The target was an IS110 family transposase from Bacillota, possibly a single domain of it.

Target sequence: MVKRGSSQLRYTLINCCLPLIRFDMTFAAYYAKKRGEGKPHRVAITHVAKKLIRVIYALEKQDIDFNAQKFR

Starting minibinder sequence: EPTLREGIEALHDVVVFILERSGVKITPEVVEEIYAADGNAEAFDRLSPSEKRAYVEYRRERARSGDPEAFRERLRKAAEVLASVEKSL

All structures and outcomes here were computed, and no affinity was measured.

## Mutant 1

The predicted effect of p.Phe17Gln, in binder helix 1, was neutral. The aromatic ring had rested on target Leu59, whereas glutamine lay against target Phe71, so one contact may have offset the other. The starting design remained the baseline.

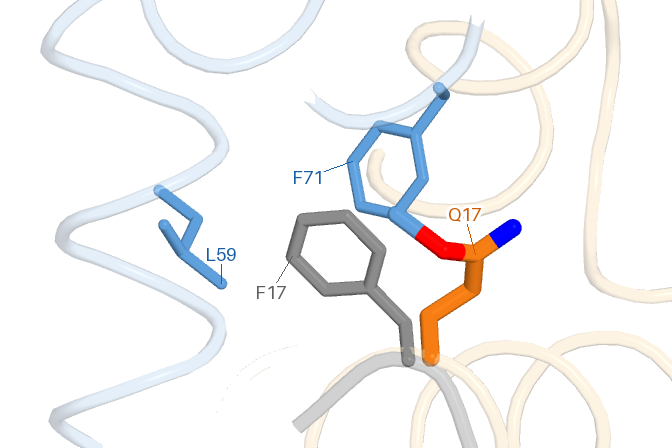
Close-up of p.Phe17Gln with target Leu59 and Phe71, showing the old side chain in gray, the new in orange and target residues in blue. These views use one predicted model apiece and draw its polar contacts as dashes; the description keeps to bonds found in a majority of the models.

## Mutant 2

The p.Glu86Asp mutant, altered in helix 5, was predicted to bind about as tightly as the baseline and was not kept. The shorter acid still met target Ile53 but lost the hydrogen bond to target Tyr57, which therefore seemed dispensable.

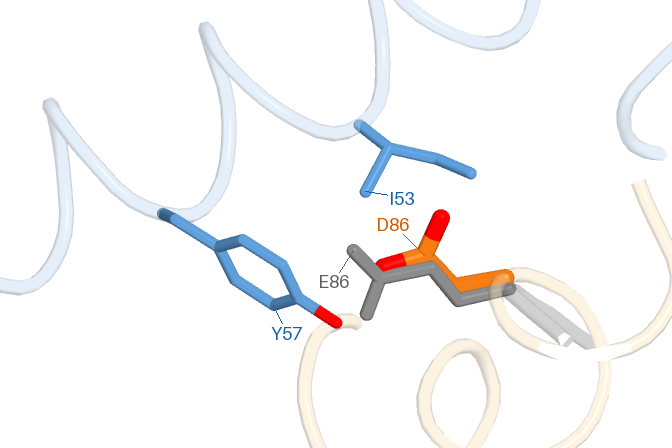
Close-up of p.Glu86Asp with target Ile53 and Tyr57.

## Mutant 3

Applied to the baseline, p.Val30Ile in helix 2 favored modelled binding. Valine had touched only target Phe23; isoleucine, a methyl group larger, also reached target Pro19, plausibly covering this nonpolar patch better. Helix 1 contacts rearranged as well. This mutant became the baseline.

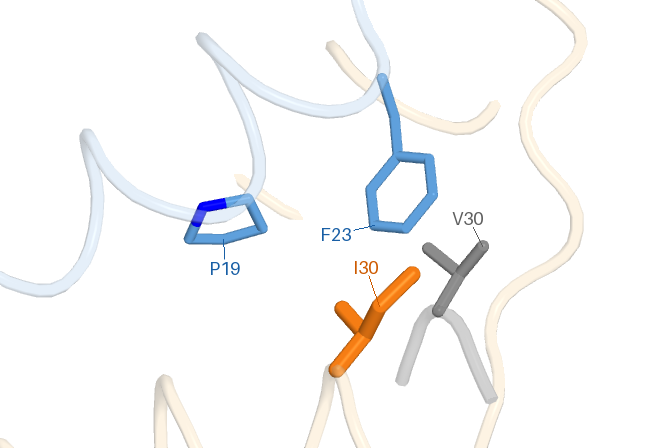
Close-up of p.Val30Ile with target Pro19 and Phe23.

## Mutant 4

Versus the baseline, p.Leu89Lys was predicted to be a far weaker binder and was discarded. The C-terminal leucine had lain against target Thr46 and Lys50, but lysine found no stable partner. A positive charge was probably a poor substitute for a hydrophobic group beside a target lysine.

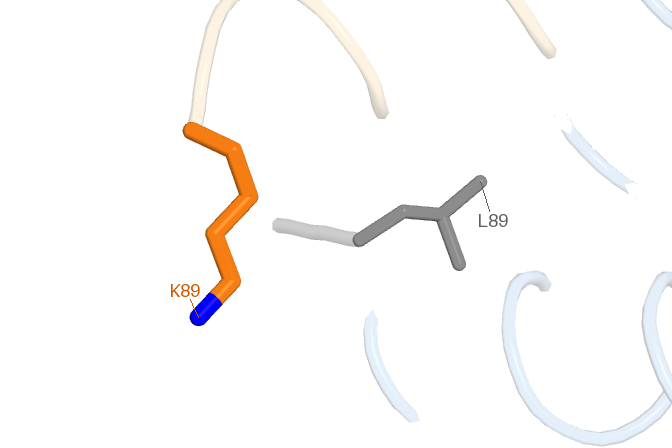
Close-up of p.Leu89Lys, with the old binder superposed on the new pose.

## Mutant 5

With p.Glu1Trp at the N terminus, computed affinity was lower, and the swap was dropped. Neither residue held a persistent target contact. Binder Ile30 lost target Pro19 and binder Asp38 lost a backbone hydrogen bond to target Gln8, but the contacts did not reveal why.

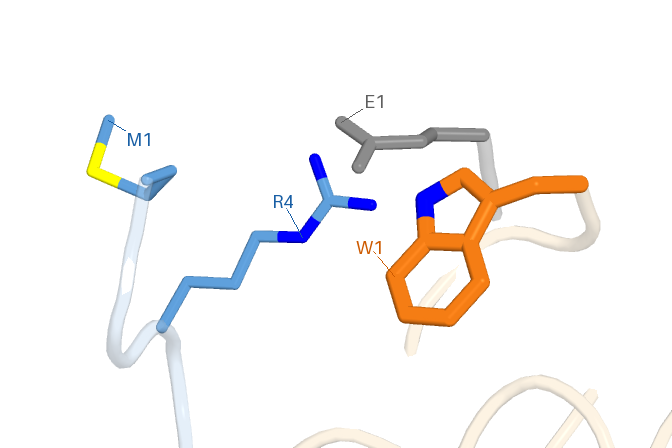
Close-up of p.Glu1Trp with target Met1 and Arg4.

## Mutant 6

The predicted outcome of p.Leu82Ala, in helix 5, was improved engagement of the target. Leucine had contacted target Leu13 and Ile53; alanine kept Ile53 and exchanged Leu13 for Tyr57. Binder Leu4 gained target Gln8, and binder Ile8 and Leu11 gained target Thr12, although other helix 1 contacts lapsed. Less bulk may have let the helices settle more comfortably. This became the baseline.

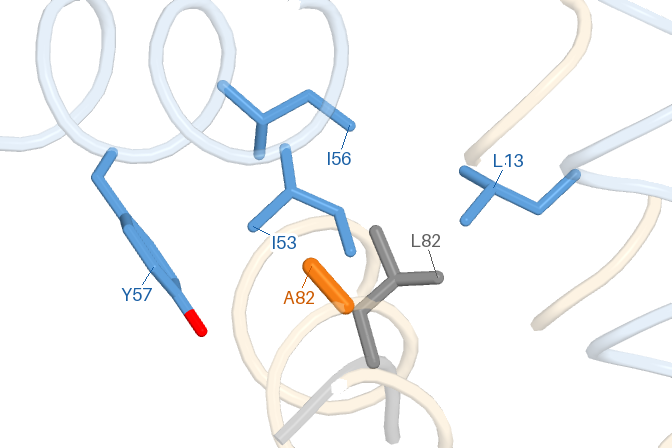
Close-up of p.Leu82Ala with target Leu13, Ile53, Ile56 and Tyr57.

## Mutant 7

The joint effect of p.Ile18Leu (helix 1) and p.Lys52Gln (helix 4) on predicted binding was neutral, and neither was retained. Leucine preserved the isoleucine's contacts with target Leu20, Val55 and Leu59 and added Phe27, suggesting that either isomer suited this hydrophobic surface. Binder position 52 had no lasting contact in either form.

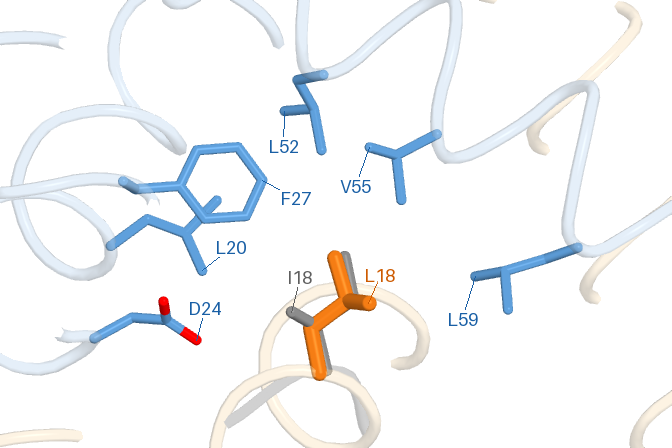
Close-up of p.Ile18Leu with target Leu20, Asp24, Phe27, Leu52, Val55 and Leu59.

## Mutant 8

The mutant carrying p.Asp38Ser (helix 2) and p.Val85Ser (helix 5) was expected to bind about as tightly as the baseline, which stood. Asp38 had hydrogen-bonded to target Thr12, whereas serine only grazed target Gln8 and Thr12. Ser85 kept the valine's contact with target Arg10 but lost Leu9. Binder Ala37 and Ala82 gained target Cys16 and Ile56, respectively, perhaps compensating.

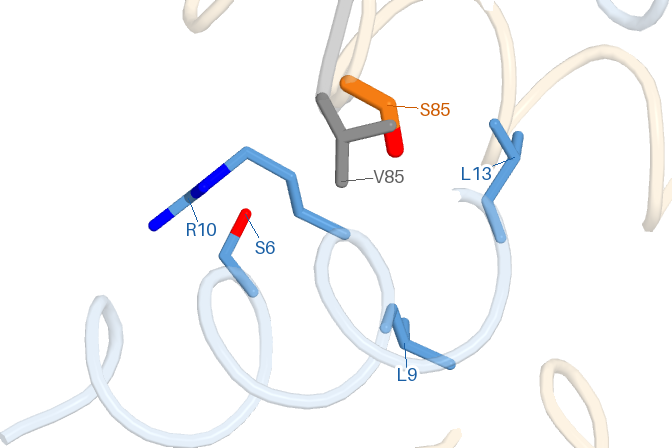
Close-up of p.Val85Ser with target Ser6, Leu9, Arg10 and Leu13.

## Mutant 9

Introduced into helix 5, p.Leu75Val was binding-neutral in the model and was not adopted. Valine retained the leucine's contact with target Leu59 and added Glu60, while binder Ile18 lost target Leu59. A smaller aliphatic side chain apparently sufficed here.

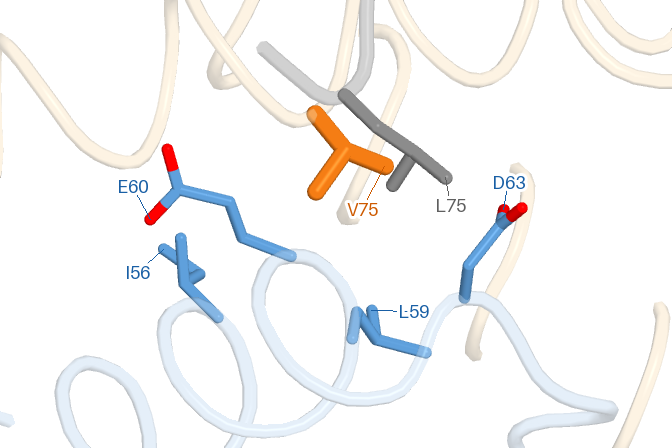
Close-up of p.Leu75Val with target Ile56, Leu59, Glu60 and Asp63.

## Mutant 10

Compared with the baseline, the mutant combining p.Val24Thr and p.Tyr55Val was predicted to be the stronger binder. In the loop after helix 1, Val24 had leaned on target Phe23; threonine, similar in shape but bearing a hydroxyl, hydrogen-bonded to that residue's backbone. Binder position 55, in helix 4, had no steady contact before or after. The new bond was a plausible cause, but neither swap was tested alone. Both entered the baseline.

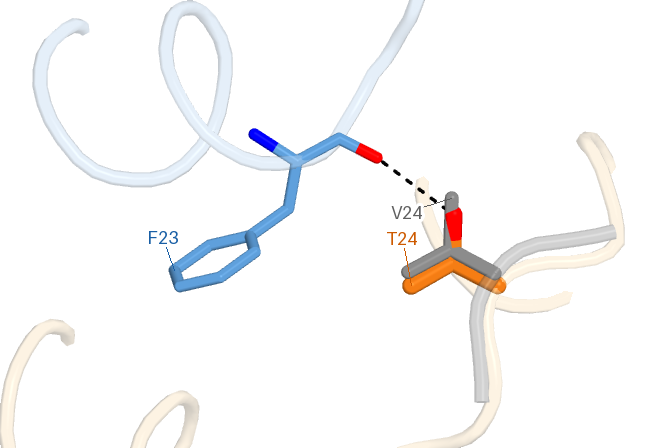
Close-up of p.Val24Thr with target Phe23.

## Mutant 11

Once p.Leu75Val and p.Val81Leu were both in helix 5, predicted affinity was much lower, and the pair was rejected. Val75 again met target Leu59 and Glu60. Leu81 contacted target Leu9 as valine had, but binder Ala83 lost its backbone hydrogen bond to target Tyr57. Because p.Leu75Val had been tolerated on the previous baseline, crowding at position 81 was the likelier explanation.

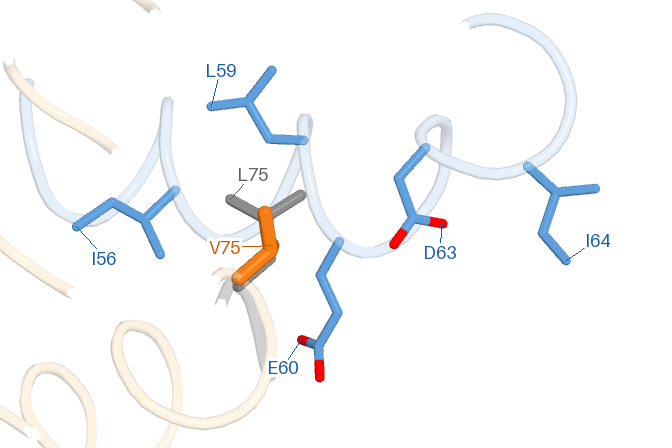
Close-up of p.Leu75Val with target Ile56, Leu59, Glu60, Asp63 and Ile64.

## Mutant 12

The outcome of p.Ala83Arg, in helix 5, was essentially no change in modelled engagement. Alanine's backbone hydrogen bond to target Tyr57 gave way to packing against that residue and a salt bridge with target Glu60. The gains may only have balanced the losses, which included binder Ala79's contact with target Tyr57. The swap was not kept.

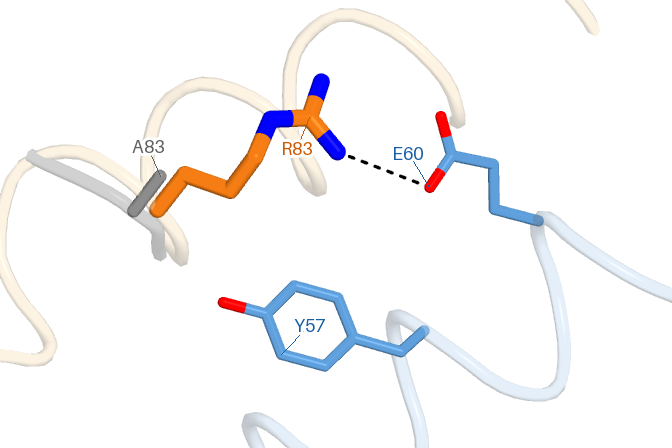
Close-up of p.Ala83Arg with target Tyr57 and Glu60.

## Mutant 13

The combined effect of p.Asp38Gly (helix 2) and p.Val81Leu (helix 5) on predicted binding was strongly detrimental, and both were discarded. Glycine gave up the aspartate's contact with target Thr12, while Leu81 stayed on target Leu9. Hydrogen bonds from binder Ala37 to target Asn15 and binder Ser88 to target Arg10 disappeared. Suspicion again fell on Leu81, although glycine could also have destabilized helix 2.

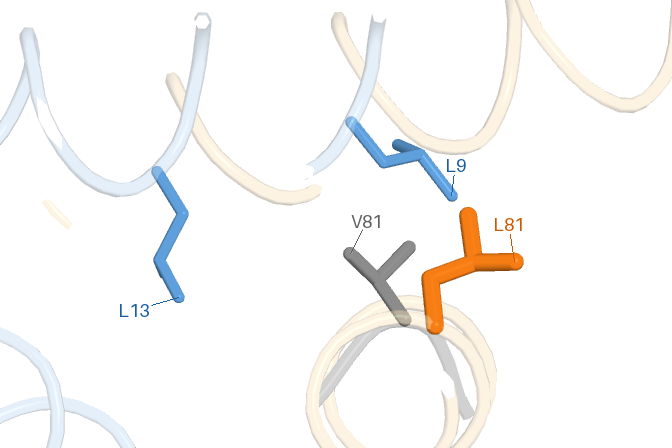
Close-up of p.Val81Leu with target Leu9 and Leu13.

## Mutant 14

The helix 2 mutant p.Ile34Leu was predicted to bind about as tightly as the baseline, which it did not replace. Isoleucine had sat against target Pro19, whereas leucine only brushed Pro19 and Cys16. Close packing here appeared not to be critical.

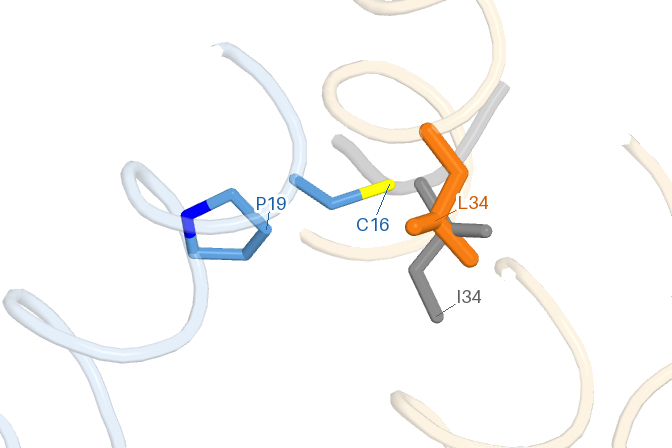
Close-up of p.Ile34Leu with target Cys16 and Pro19.

## Mutant 15

Applied to helix 2, p.Ala37Gln disfavored computed binding and was dropped. Alanine had nestled against target Asn15 and Cys16, with a backbone hydrogen bond to Asn15. Glutamine contacted Asn15 and bonded to its backbone but lost Cys16, and binder Glu29 lost its salt bridge with target Arg22. The longer side chain may have displaced the helix.

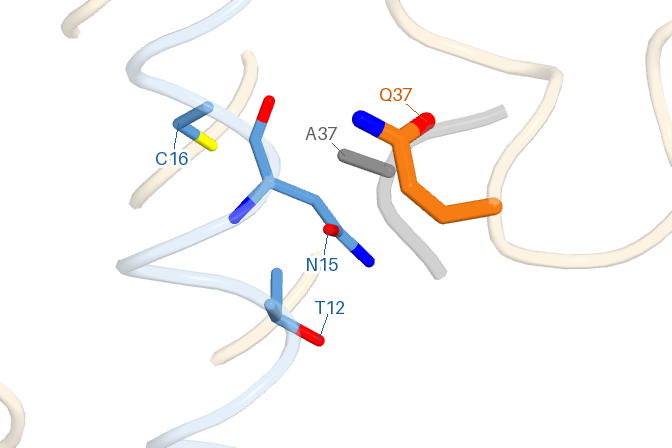
Close-up of p.Ala37Gln with target Thr12, Asn15 and Cys16.

## Mutant 16

Versus the baseline, p.Phe17His in helix 1 was predicted to be an equally good binder and was not carried forward. Histidine's ring rested on target Leu59 as phenylalanine's had. Together with the earlier glutamine, this suggested that the position tolerated polar residues.

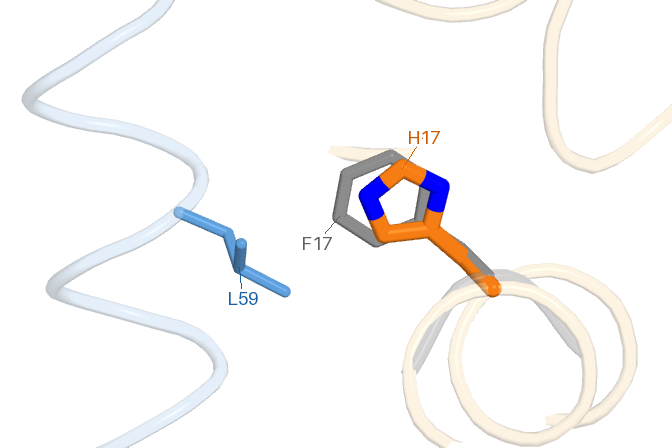
Close-up of p.Phe17His with target Leu59.

## Mutant 17

With p.Ala37Glu in helix 2, expected affinity was lower, and the baseline stood. Glutamate touched target Tyr11 and Asn15 but lost the alanine's hydrogen bond and its contact with target Cys16. As with uncharged glutamine, neighboring Asp38 lost target Thr12, pointing to size more than charge as the problem.

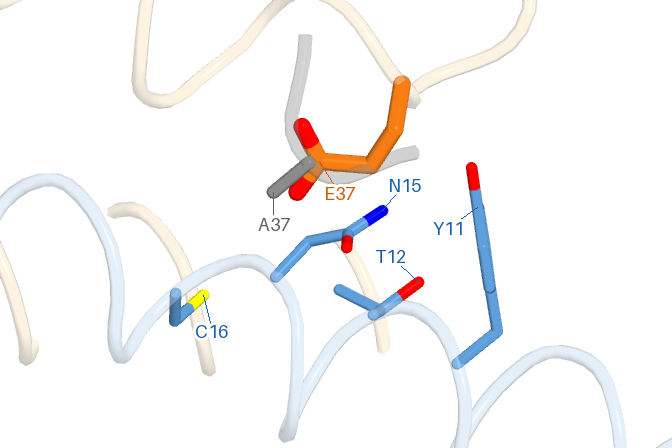
Close-up of p.Ala37Glu with target Tyr11, Thr12, Asn15 and Cys16.

## Mutant 18

The predicted outcome of p.Arg72Leu (helix 5) with p.Leu89Ala (C terminus) was a large loss of engagement, and neither was kept. Position 72 shifted from target Ile64 to Asp63. Leu89 had contacted target Arg10, Ile14, Ala49 and Lys50; alanine held none of them, and binder Ser88 lost its hydrogen bonds to target Arg10. Given the lysine result, removal of Leu89 was the likelier cause, though it was not isolated here.

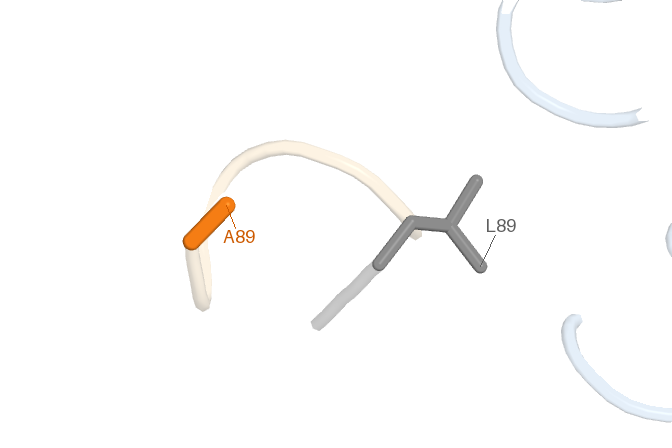
Close-up of p.Leu89Ala, with the old binder superposed on the new pose.

## Final design and target preferences

The best design was mutant 10, carrying p.Val24Thr, p.Val30Ile, p.Tyr55Val and p.Leu82Ala. It was predicted to bind far better than the starting design, with a confidently modelled interface.

Final sequence: EPTLREGIEALHDVVVFILERSGTKITPEIVEEIYAADGNAEAFDRLSPSEKRAVVEYRRERARSGDPEAFRERLRKAAEVAASVEKSL

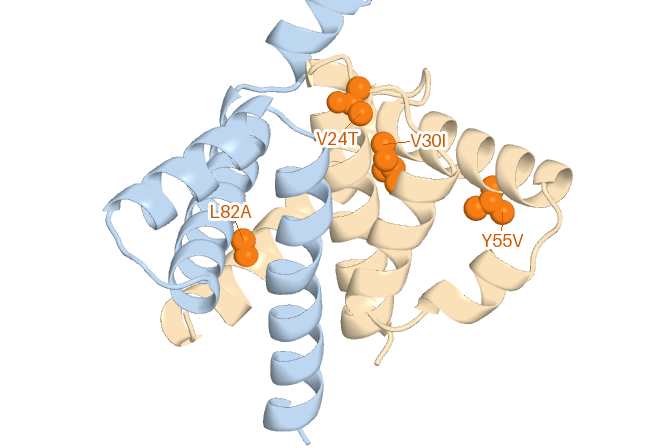
The final complex, with the target in pale blue, the binder in pale orange and side chains differing from the start as orange spheres.

The predictions favored a largely hydrophobic interface built from binder helices 1, 2 and 5. Leu89 appeared to anchor one end, beside target Arg10, Ile14, Ala49 and Lys50, and isoleucine was preferred to valine at binder position 30, over target Phe23. Binder Val15, Ile18 and Leu19 covered target Leu20 and its neighbors, though only position 18 was varied. Polar contacts accompanied this packing: binder Glu29 and Glu33 paired with target Arg22, and binder Thr24, gained alongside Val55, bonded to the backbone of target Phe23.

Small side chains were favored at other binder positions: alanine at 37 against target Asn15 and Cys16, alanine at 82 against target Ile53 and Tyr57, and probably valine at 81 against target Leu9. Positions 17, 34, 75, 83 and 86 tolerated the swaps tried singly, without predicted gain. The models argued against lysine and probably alanine at 89, long polar side chains at 37, tryptophan at 1 and, on evidence from paired swaps only, leucine at 81.